# A Helical Minibinder and Its Variants Against LptC

The starting design was a 94-residue minibinder directed at LptC, the periplasmic protein of the LPS export ABC transporter, from Sinomicrobium.

Target sequence: MCNRHKHIFRDIVTVLAVAMFFSCGSNFEDVRKLNVQERFPVGIAEDYRLIYTDSAKIKVALTSPISKDFSNQEFPFQEFPEGLQVEFYDDEKNKSTVTADYGIIYQATKMADLQGNVVVHTHDGKKLETPQLYWDQLNKWVFTSERFTYTNPEDGTLMNGTGIEFSQDFEEGQRYIKAYHVDGYRDVNMEEEENGSGAQQADSIREQSGT

Starting binder sequence: DEALKHEYKKAKGVLDTNAYLLRLIVRNGPDEYKNAVAKVVKEEFKKLVKRLKELAKALGDSAGLDEKLDRVREALNAYAEKAGSDEFAISKND

Backbone model:
Amino acid sequence: MCNRHKHIFRDIVTVLAVAMFFSCGSNFEDVRKLNVQERFPVGIAEDYRLIYTDSAKIKVALTSPISKDFSNQEFPFQEFPEGLQVEFYDDEKNKSTVTADYGIIYQATKMADLQGNVVVHTHDGKKLETPQLYWDQLNKWVFTSERFTYTNPEDGTLMNGTGIEFSQDFEEGQRYIKAYHVDGYRDVNMEEEENGSGAQQADSIREQSGT
Amino acid sequence: DEALKHEYKKAKGVLDTNAYLLRLIVRNGPDEYKNAVAKVVKEEFKKLVKRLKELAKALGDSAGLDEKLDRVREALNAYAEKAGSDEFAISKND
């Protein structure tokens, strides 16, 4: 029984080579701890689509060109190496979307880590752009410690900074947007037609933290 | 080898995600949610410490690992103190 596991997996040889300093007697335990099955995905799906409904209403639609399911690992996760799109709907059927070049969902916490050109479009036209975004799916809370650009066309806000958190629903009076460090801010609620020289846009990009 | 590096990278990502999540729940969210998250994070942390040390040793790469571990430990203990419960506390010992 143990012999078949040792003979079947060539990648185990690599692990054993690194662990050979610990003696032959522990090979079985090392193989067991590394669990060869957990190092490969349980399944790979192309054109992946997940639809979550509640009371016959669609709440979440997740799509990706490829999904790798590592639910067999001790720390189970689902990986989207070719990117993903998530559409989510509120009770009024308003749609918000998130896109990223890469995603991973940690199953224990239901946290999503979205990476690469992350763009959030809310149903009311707010937009967030960042290289990385965490999404707490259970609490509907979104946050990052990375640089971000946030726009709210309703009040003309444009904000650049590092670190932001907010509820994905953007409901008035219920949740707030909290930016950690703002290094560029423009309120475009101008009474005039923007015929001013525009110097007040004084570049929110004074990120010459420079040297 | 590549599979071990991939696992190591993802397990370290779990540490970062959980540390940040704990910081967020201290400031926001209902108490029932906060307690559930802290419990899951603590249970995962105990397993992560063991597995990450094994992977770091096998790959010869422990750079930054202790800092990531301490970040989660500090966040759990900060939450335990705020909640007034040792249920979520975690010791420095593995």
């Amino acid at each position: 029984m143990c012999n078949r596991h040792k003979h079947i997996f060539r990648d185990i040889v690599t692990v054993l080579a690194v662990a050979m300093f610990f003696s032959c007697g522990s090979n079985f335990e090392d193989v067991r701890k590394l669990n060869v099955q957990e190092r490969f995905p349980v399944g790979i799906a192309e054109d992946y689509r997940l639809i979550y409904t509640d009371s016959a209403k669609i709440k979440v639609a997740l799509t990706s060109p490829i999904s790798k399911d590592f639910s067999n690992q001790e720390f189970p996760f689902q990986e989207f190496p070719e990117g993903l799109q998530v559409e989510f709907y509120d009770d009024e059927k308003n749609k918000s979307t998130v896109t990223a070049d890469y995603g991973i969902i940690y199953q224990a916490t239901k946290m999503a880590d979205l990476q690469g050109n992350v763009v959030v479009h809310t149903h009311d036209g707010k937009k967030l752009e960042t290289p990385q975004l965490y999404w707490d799916q259970l609490n509907k809370w979104v946050f990052t410690s990375e640089r971000f650009t946030y726009t709210n066309p309703e009040d003309g806000t444009l904000m650049n900074g590092t670190g932001i958190e907010f509820s994905q629903d953007f409901e008035e009076g219920q949740r707030y947007i909290k930016a950690y460090h703002v290094d560029g801010y423009r309120d475009v609620n101008m009474e005039e037609e923007e015929n001013g020289s525009g110097a007040q846009q004084a570049d929110s990009i004074r990120e010459q933290s420079g040297t | 080898d590549e599979a071990l590096k991939h696992e190591y990278k993802k397990a370290k990502g779990v540490l970062d995600t959980n540390a940040y999540l704990l910081r967020l729940i201290v400031r926001n969210g209902p108490d029932e949610y906060k307690n559930a998250v802290a419990k899951v994070v603590k249970e995962e942390f105990k397993k992560l410490v063991k597995r990450l040390k094994e992977l770091a040793k096998a790959l010869g790469d422990s750079a930054g690992l202790d800092e990531k571990l301490d970040r989660v430990r500090e966040a759990l203990n900060a939450y335990a103190e705020k909640a007034g419960s040792d249920e979520f506390a975690i010791s420095k010992n593995d």

All structures and effects described here were computed by prediction rather than measured.

The binder's first helix lay across the target's β-strands, over a largely aromatic surface including Phe77, Tyr106, Tyr134 and Phe143. Its second helix met target loops, chiefly at Phe75. Each variant was made from the best design so far, called the parent, and its mutations were carried forward only where stated.

## Gly13 to Phe and Gly29 to Gln

With Gly13 changed to Phe and Gly29 to Gln, predicted binding deteriorated sharply. Gly13, in the first helix, had grazed target Tyr106, while Gly29 sat in a loop without a steady partner. The variant could not be placed reliably. Crowding at position 13 is plausible, but neither mutation was tested alone.

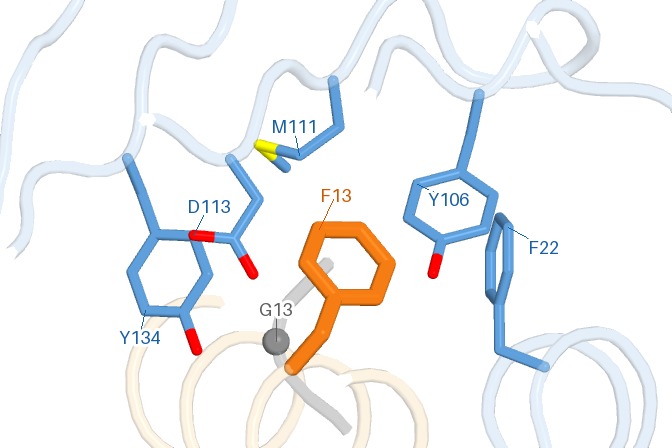
Gly13 to Phe, with the old residue gray, the new one orange, and target residues including Tyr106, Met111 and Tyr134 blue. The close-ups each come from a single predicted structure, whose polar contacts are dashed; the description keeps to bonds found in a majority of the models.

## Glu7 to Thr

Put simply, Glu7 to Thr was predicted to make the binder stick far less tightly. This first-helix glutamate had only brushed target Gln73, and the variant had no dependable pose. So faint a contact does not explain the loss.

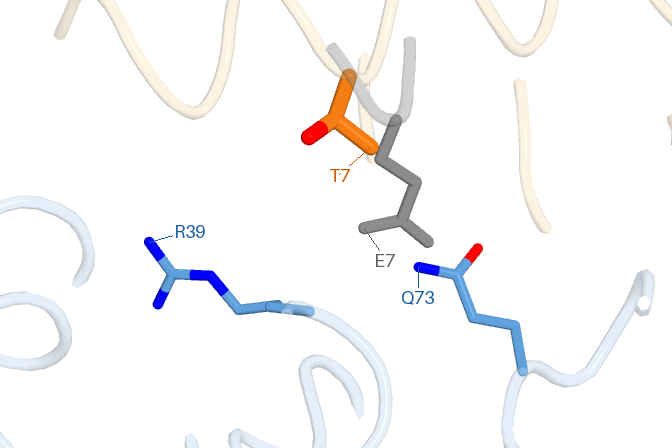
Glu7 to Thr, overlaid on the parent's pose beside target Arg39 and Gln73.

## Leu4 to Val and Lys50 to Glu

Leu4 to Val with Lys50 to Glu brought a loss in modelled complex formation. Leu4, early in the first helix, had rested against target Leu34, whereas Lys50, in the second, had no regular contact. The variant's placement was uncertain, and either shorter reach or reversed charge could have been responsible.

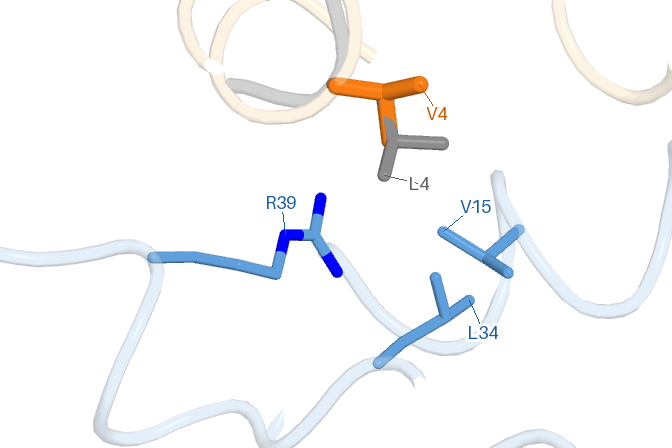
Leu4 to Val, overlaid on the parent's pose near target Val15, Leu34 and Arg39.

## Ala3 to Lys

Against the parent, Ala3 to Lys lost heavily on predicted binding. Ala3 had nestled against target Arg39 near the start of the first helix, and no convincing complex emerged with lysine. A long, positive side chain may have crowded or repelled the arginine.

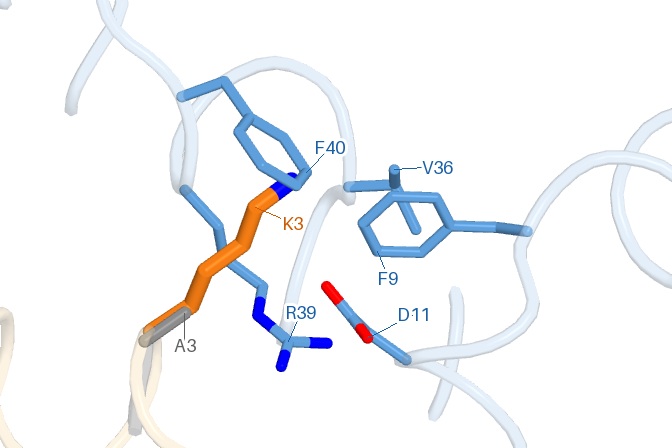
Ala3 to Lys, overlaid on the parent's pose near target Val36, Arg39 and Phe40.

## Lys10 to Ile

The mutation here was Lys10 to Ile, and computed binding improved greatly. From the first helix, lysine had lain against target Phe77 and Ile104, with a salt bridge to Glu79 and a hydrogen bond to Tyr102. Isoleucine kept only the nonpolar contacts, suggesting that the polar bonds had not repaid the cost of partly burying a charge. This variant became the parent.

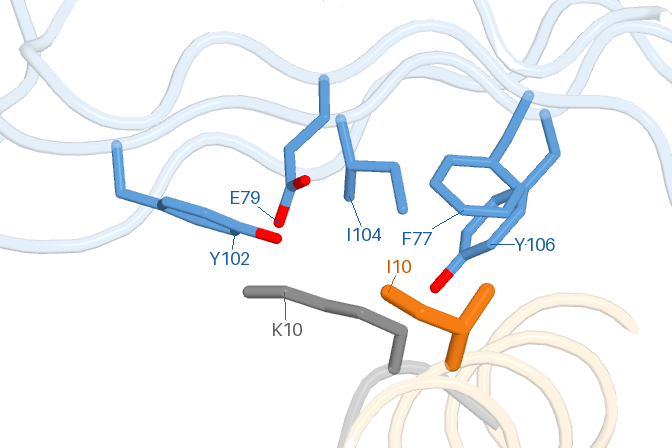
Lys10 to Ile among target Phe77, Glu79, Tyr102 and Ile104.

## Ile10 to Val and Thr17 to Met

With Ile10 changed to Val and Thr17 to Met, expected binding deteriorated steeply. Both first-helix positions kept their target partners: Phe77 and Ile104 for residue 10, and Tyr106, Met111 and Tyr134 for residue 17. Binder His6 lost target Phe77, although binder Tyr20 gained packing and a backbone hydrogen bond at target Thr144. Valine may have underfilled its site, or methionine overfilled its own.

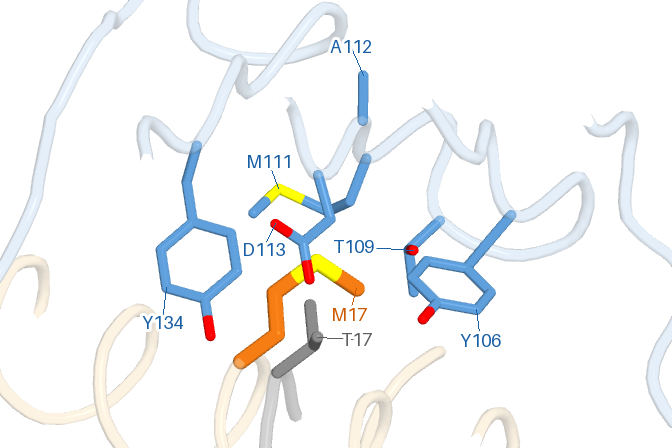
Thr17 to Met beside target Tyr106, Met111 and Tyr134.

## Pro30 to Gln and Lys47 to His

Together, Pro30 to Gln and Lys47 to His loosened the binder's predicted grip. Loop position 30 had no lasting contact before or after. In the second helix, Lys47 had touched target Glu74 and Phe75, while histidine reached only Phe75. Losing a positive charge near the glutamate may have mattered, as may losing the proline's rigidity.

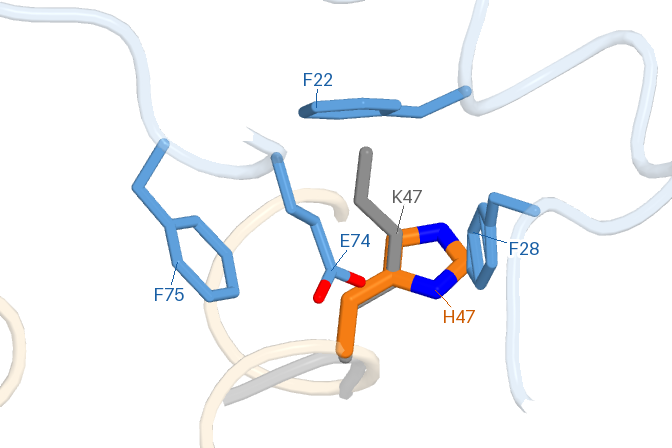
Lys47 to His near target Glu74 and Phe75, with the parent overlaid on the new pose.

## Ala58 to Phe

For Ala58 to Phe, the computed consequence was a loss in binding. The second-helix alanine had no steady partner, and phenylalanine merely skimmed target Leu34. Binder Asp1 meanwhile lost its salt bridge to target Arg39, for which the ring apparently offered little in return.

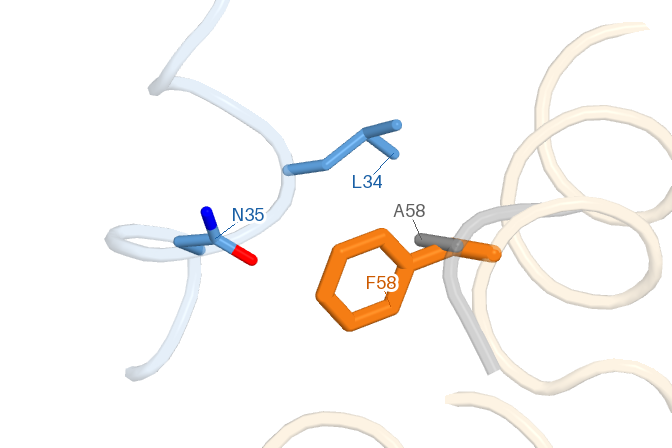
Ala58 to Phe beside target Leu34 and Asn35.

## Leu21 to Phe and Val40 to Ser

Leu21 to Phe with Val40 to Ser fell far behind the parent in predicted binding. First-helix Leu21 had leaned on target Thr109 and Met111, and second-helix Val40 on target Ala108. No trustworthy pose remained. Extra bulk at one site or lost hydrophobicity at the other could account for this.

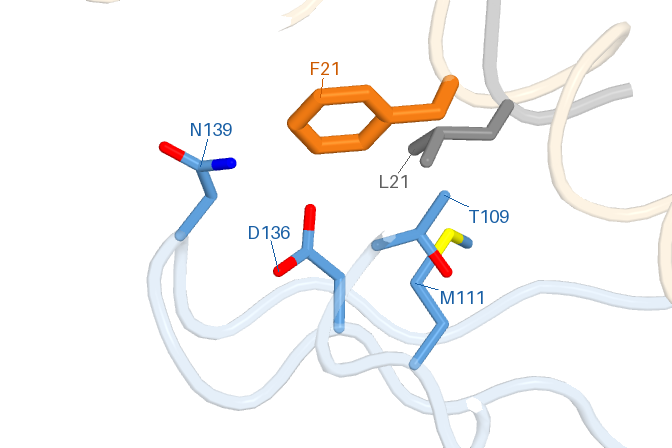
Leu21 to Phe among target Thr109, Met111, Asp136 and Asn139.

## Arg27 to Tyr

In the case of Arg27 to Tyr, modelled binding held about level. The first-helix arginine had formed a salt bridge with target Glu165, whereas tyrosine found no stable partner, and binder Ala3 also left target Arg39. The bridge seemingly contributed little on balance. Arg27 was retained.

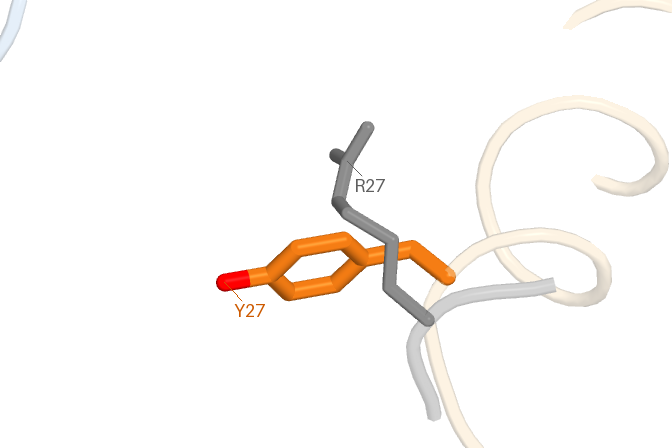
Arg27 to Tyr, with the parent overlaid on the new pose and no target residue near enough to draw.

## Tyr33 to Gln

With Tyr33 changed to Gln, predicted binding improved. The second-helix tyrosine had hydrogen-bonded to target Asp136 and touched Leu138 and Asn139. Glutamine made no persistent contact, and the salt bridge from binder Asp1 to target Arg39 also disappeared. These contacts leave the gain unexplained. Gln33 joined Ile10 in the parent.

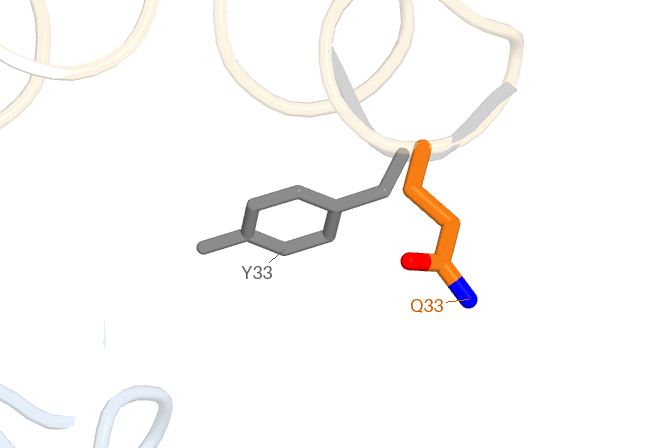
Tyr33 to Gln, with the parent overlaid on the new pose and no target residue within drawing range.

## Arg51 to Tyr

Arg51 to Tyr was predicted to make the binder hold less tightly. This second-helix position stayed against target Phe75 and gained a hydrogen bond to Asn35. The pose shifted, and binder Glu7 formed a salt bridge with target Arg39. The added bonds may have come at the expense of overall fit.

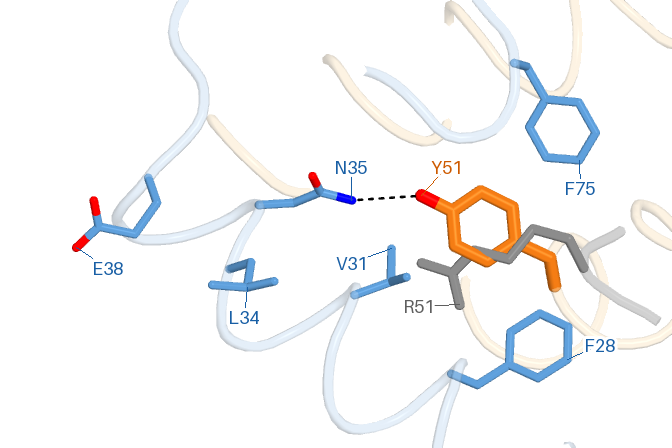
Arg51 to Tyr near target Leu34, Asn35 and Phe75.

## Leu21 to His

Leu21 to His brought a large loss in computed complex formation. Histidine kept target Met111, gave up Thr109 and hydrogen-bonded to Asp136. The binder shifted, bringing its Leu24, Arg27 and Asn28 to target Phe143, Glu165 and Trp141, respectively. The site probably suits an aliphatic side chain better than a ring, consistent with the variant containing Phe21.

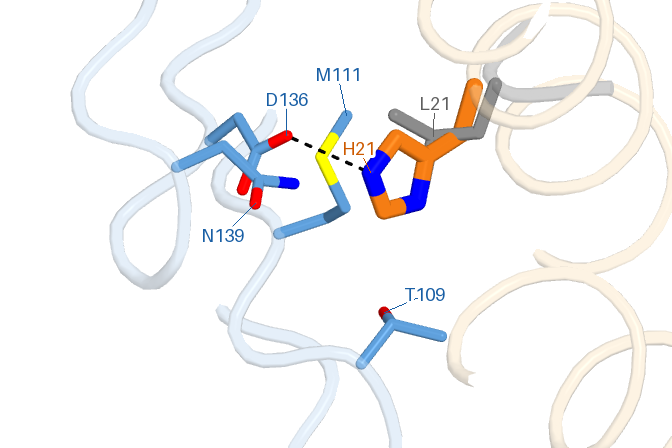
Leu21 to His near target Thr109, Met111 and Asp136, with the parent overlaid on the new pose.

## Ile10 to Tyr

Against the parent, Ile10 to Tyr lost by a wide margin on expected binding. Isoleucine had fitted against target Phe77 and Ile104, but the variant settled into no reliable arrangement. Tyrosine was probably too large or too polar for that space.

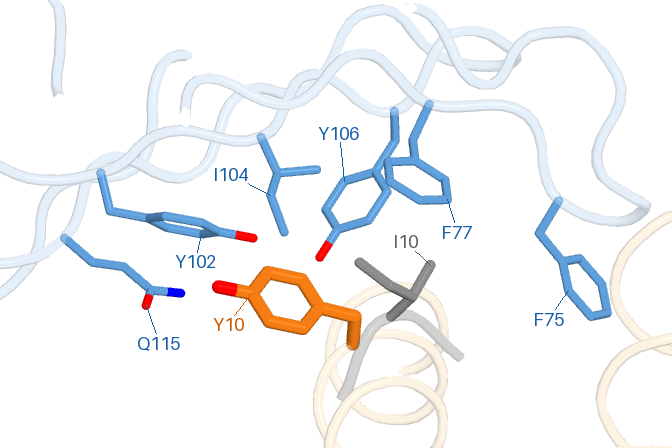
Ile10 to Tyr, overlaid on the parent's pose among target Phe77, Ile104 and Tyr106.

## Lys47 to Tyr

Here the mutation was Lys47 to Tyr, and predicted binding worsened greatly. Tyrosine still touched target Glu74 and Phe75. Binder Arg51 lost that phenylalanine as binder Glu44 gained it, and binder Lys9 reached target Tyr102. As with histidine, the result suggests a preference for a flexible, positive side chain beside Glu74.

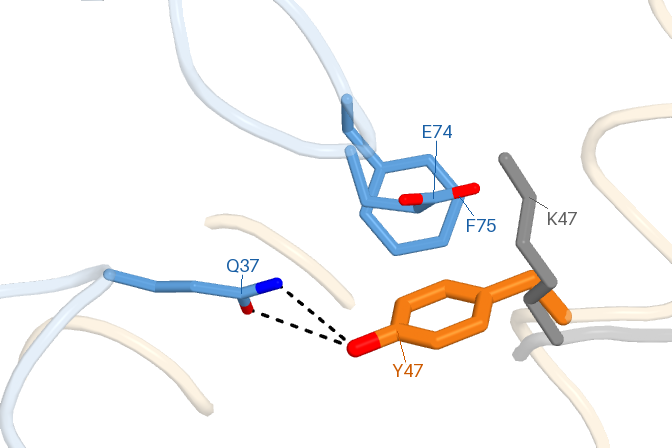
Lys47 to Tyr beside target Gln37, Glu74 and Phe75.

## Val14 to Leu and Tyr20 to Ala

Val14 to Leu with Tyr20 to Ala tightened the binder's modelled hold. In the first helix, Leu14 kept valine's contact with target Tyr106, added a backbone hydrogen bond to it and reached Phe75. Ala20 touched target Tyr134 as well as Phe143, the tyrosine's former partner.

The pose shifted: binder His6 met target Phe70, binder Leu24 met target Phe143, and the backbone of binder Ile10 hydrogen-bonded to target Tyr106. Redistributing bulk may have seated the helix better, though neither mutation can be credited alone. Both entered the parent.

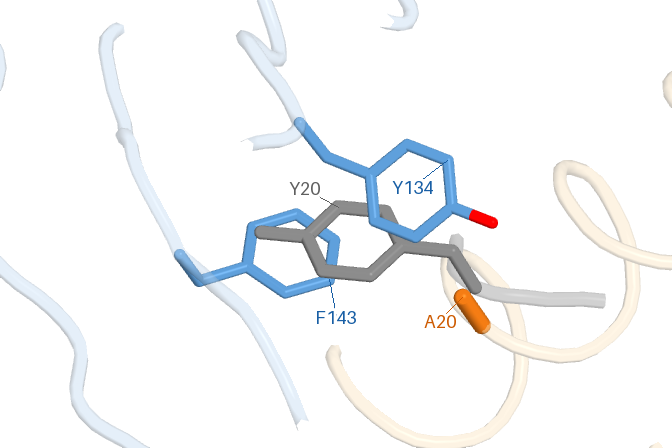
Tyr20 to Ala beside target Tyr134 and Phe143, with the parent overlaid on the new pose.

## Asn28 to Glu

Asn28 to Glu made essentially no difference to predicted complex formation. Late in the first helix, asparagine had lightly touched target Trp141 and Glu165. Glutamate rested on the tryptophan but brought like charges together, so packing and repulsion may have cancelled. Asn28 stayed.

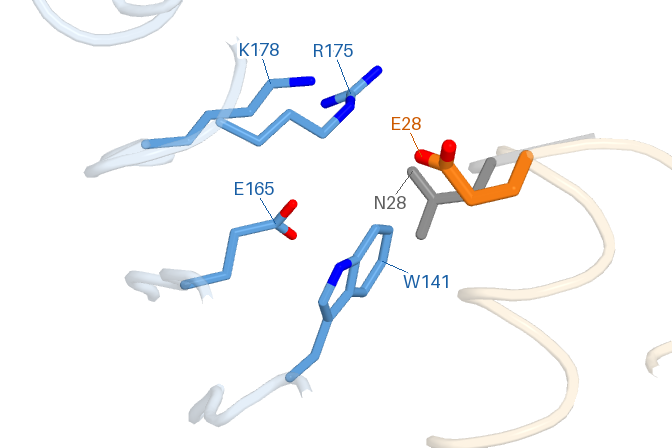
Asn28 to Glu near target Trp141, Glu165, Arg175 and Lys178.

## What the Target Asks of a Binder

The best design combined Lys10 to Ile, Val14 to Leu, Tyr20 to Ala and Tyr33 to Gln. Its interface was confidently modelled, and its predicted binding far surpassed that of the start.

Final binder sequence: DEALKHEYKIAKGLLDTNAALLRLIVRNGPDEQKNAVAKVVKEEFKKLVKRLKELAKALGDSAGLDEKLDRVREALNAYAEKAGSDEFAISKND

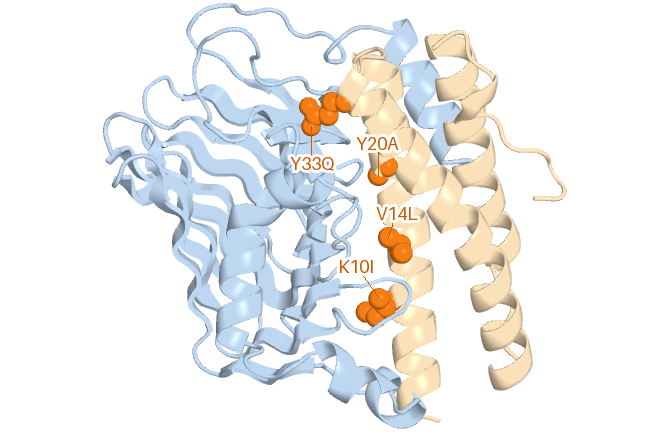
The final complex, with the target pale blue, the binder pale orange and side chains that differ from the start as orange spheres.

The predictions favored a mostly nonpolar stripe of modest side chains along the first helix. The clearest preference was for Ile10 against target Phe77 and Ile104, followed by Leu21 against target Thr109 and Met111. Binder Leu14, Thr17, Ala20 and Leu24 completed the stripe across target Tyr106, Tyr134 and Phe143, although none was tested singly. At its ends, binder His6 and Arg27 met target Glu79 and Glu165, with the arginine appearing replaceable.

On the second helix, the predictions favored long, positive Lys47 and Arg51 around target Phe75, and glutamine over tyrosine at position 33. They disfavored lysine at binder positions 3 and 10, threonine at 7 and histidine at 21. They also argued against adding rings: although the target surface was rich in aromatics, no variant that introduced one improved predicted binding.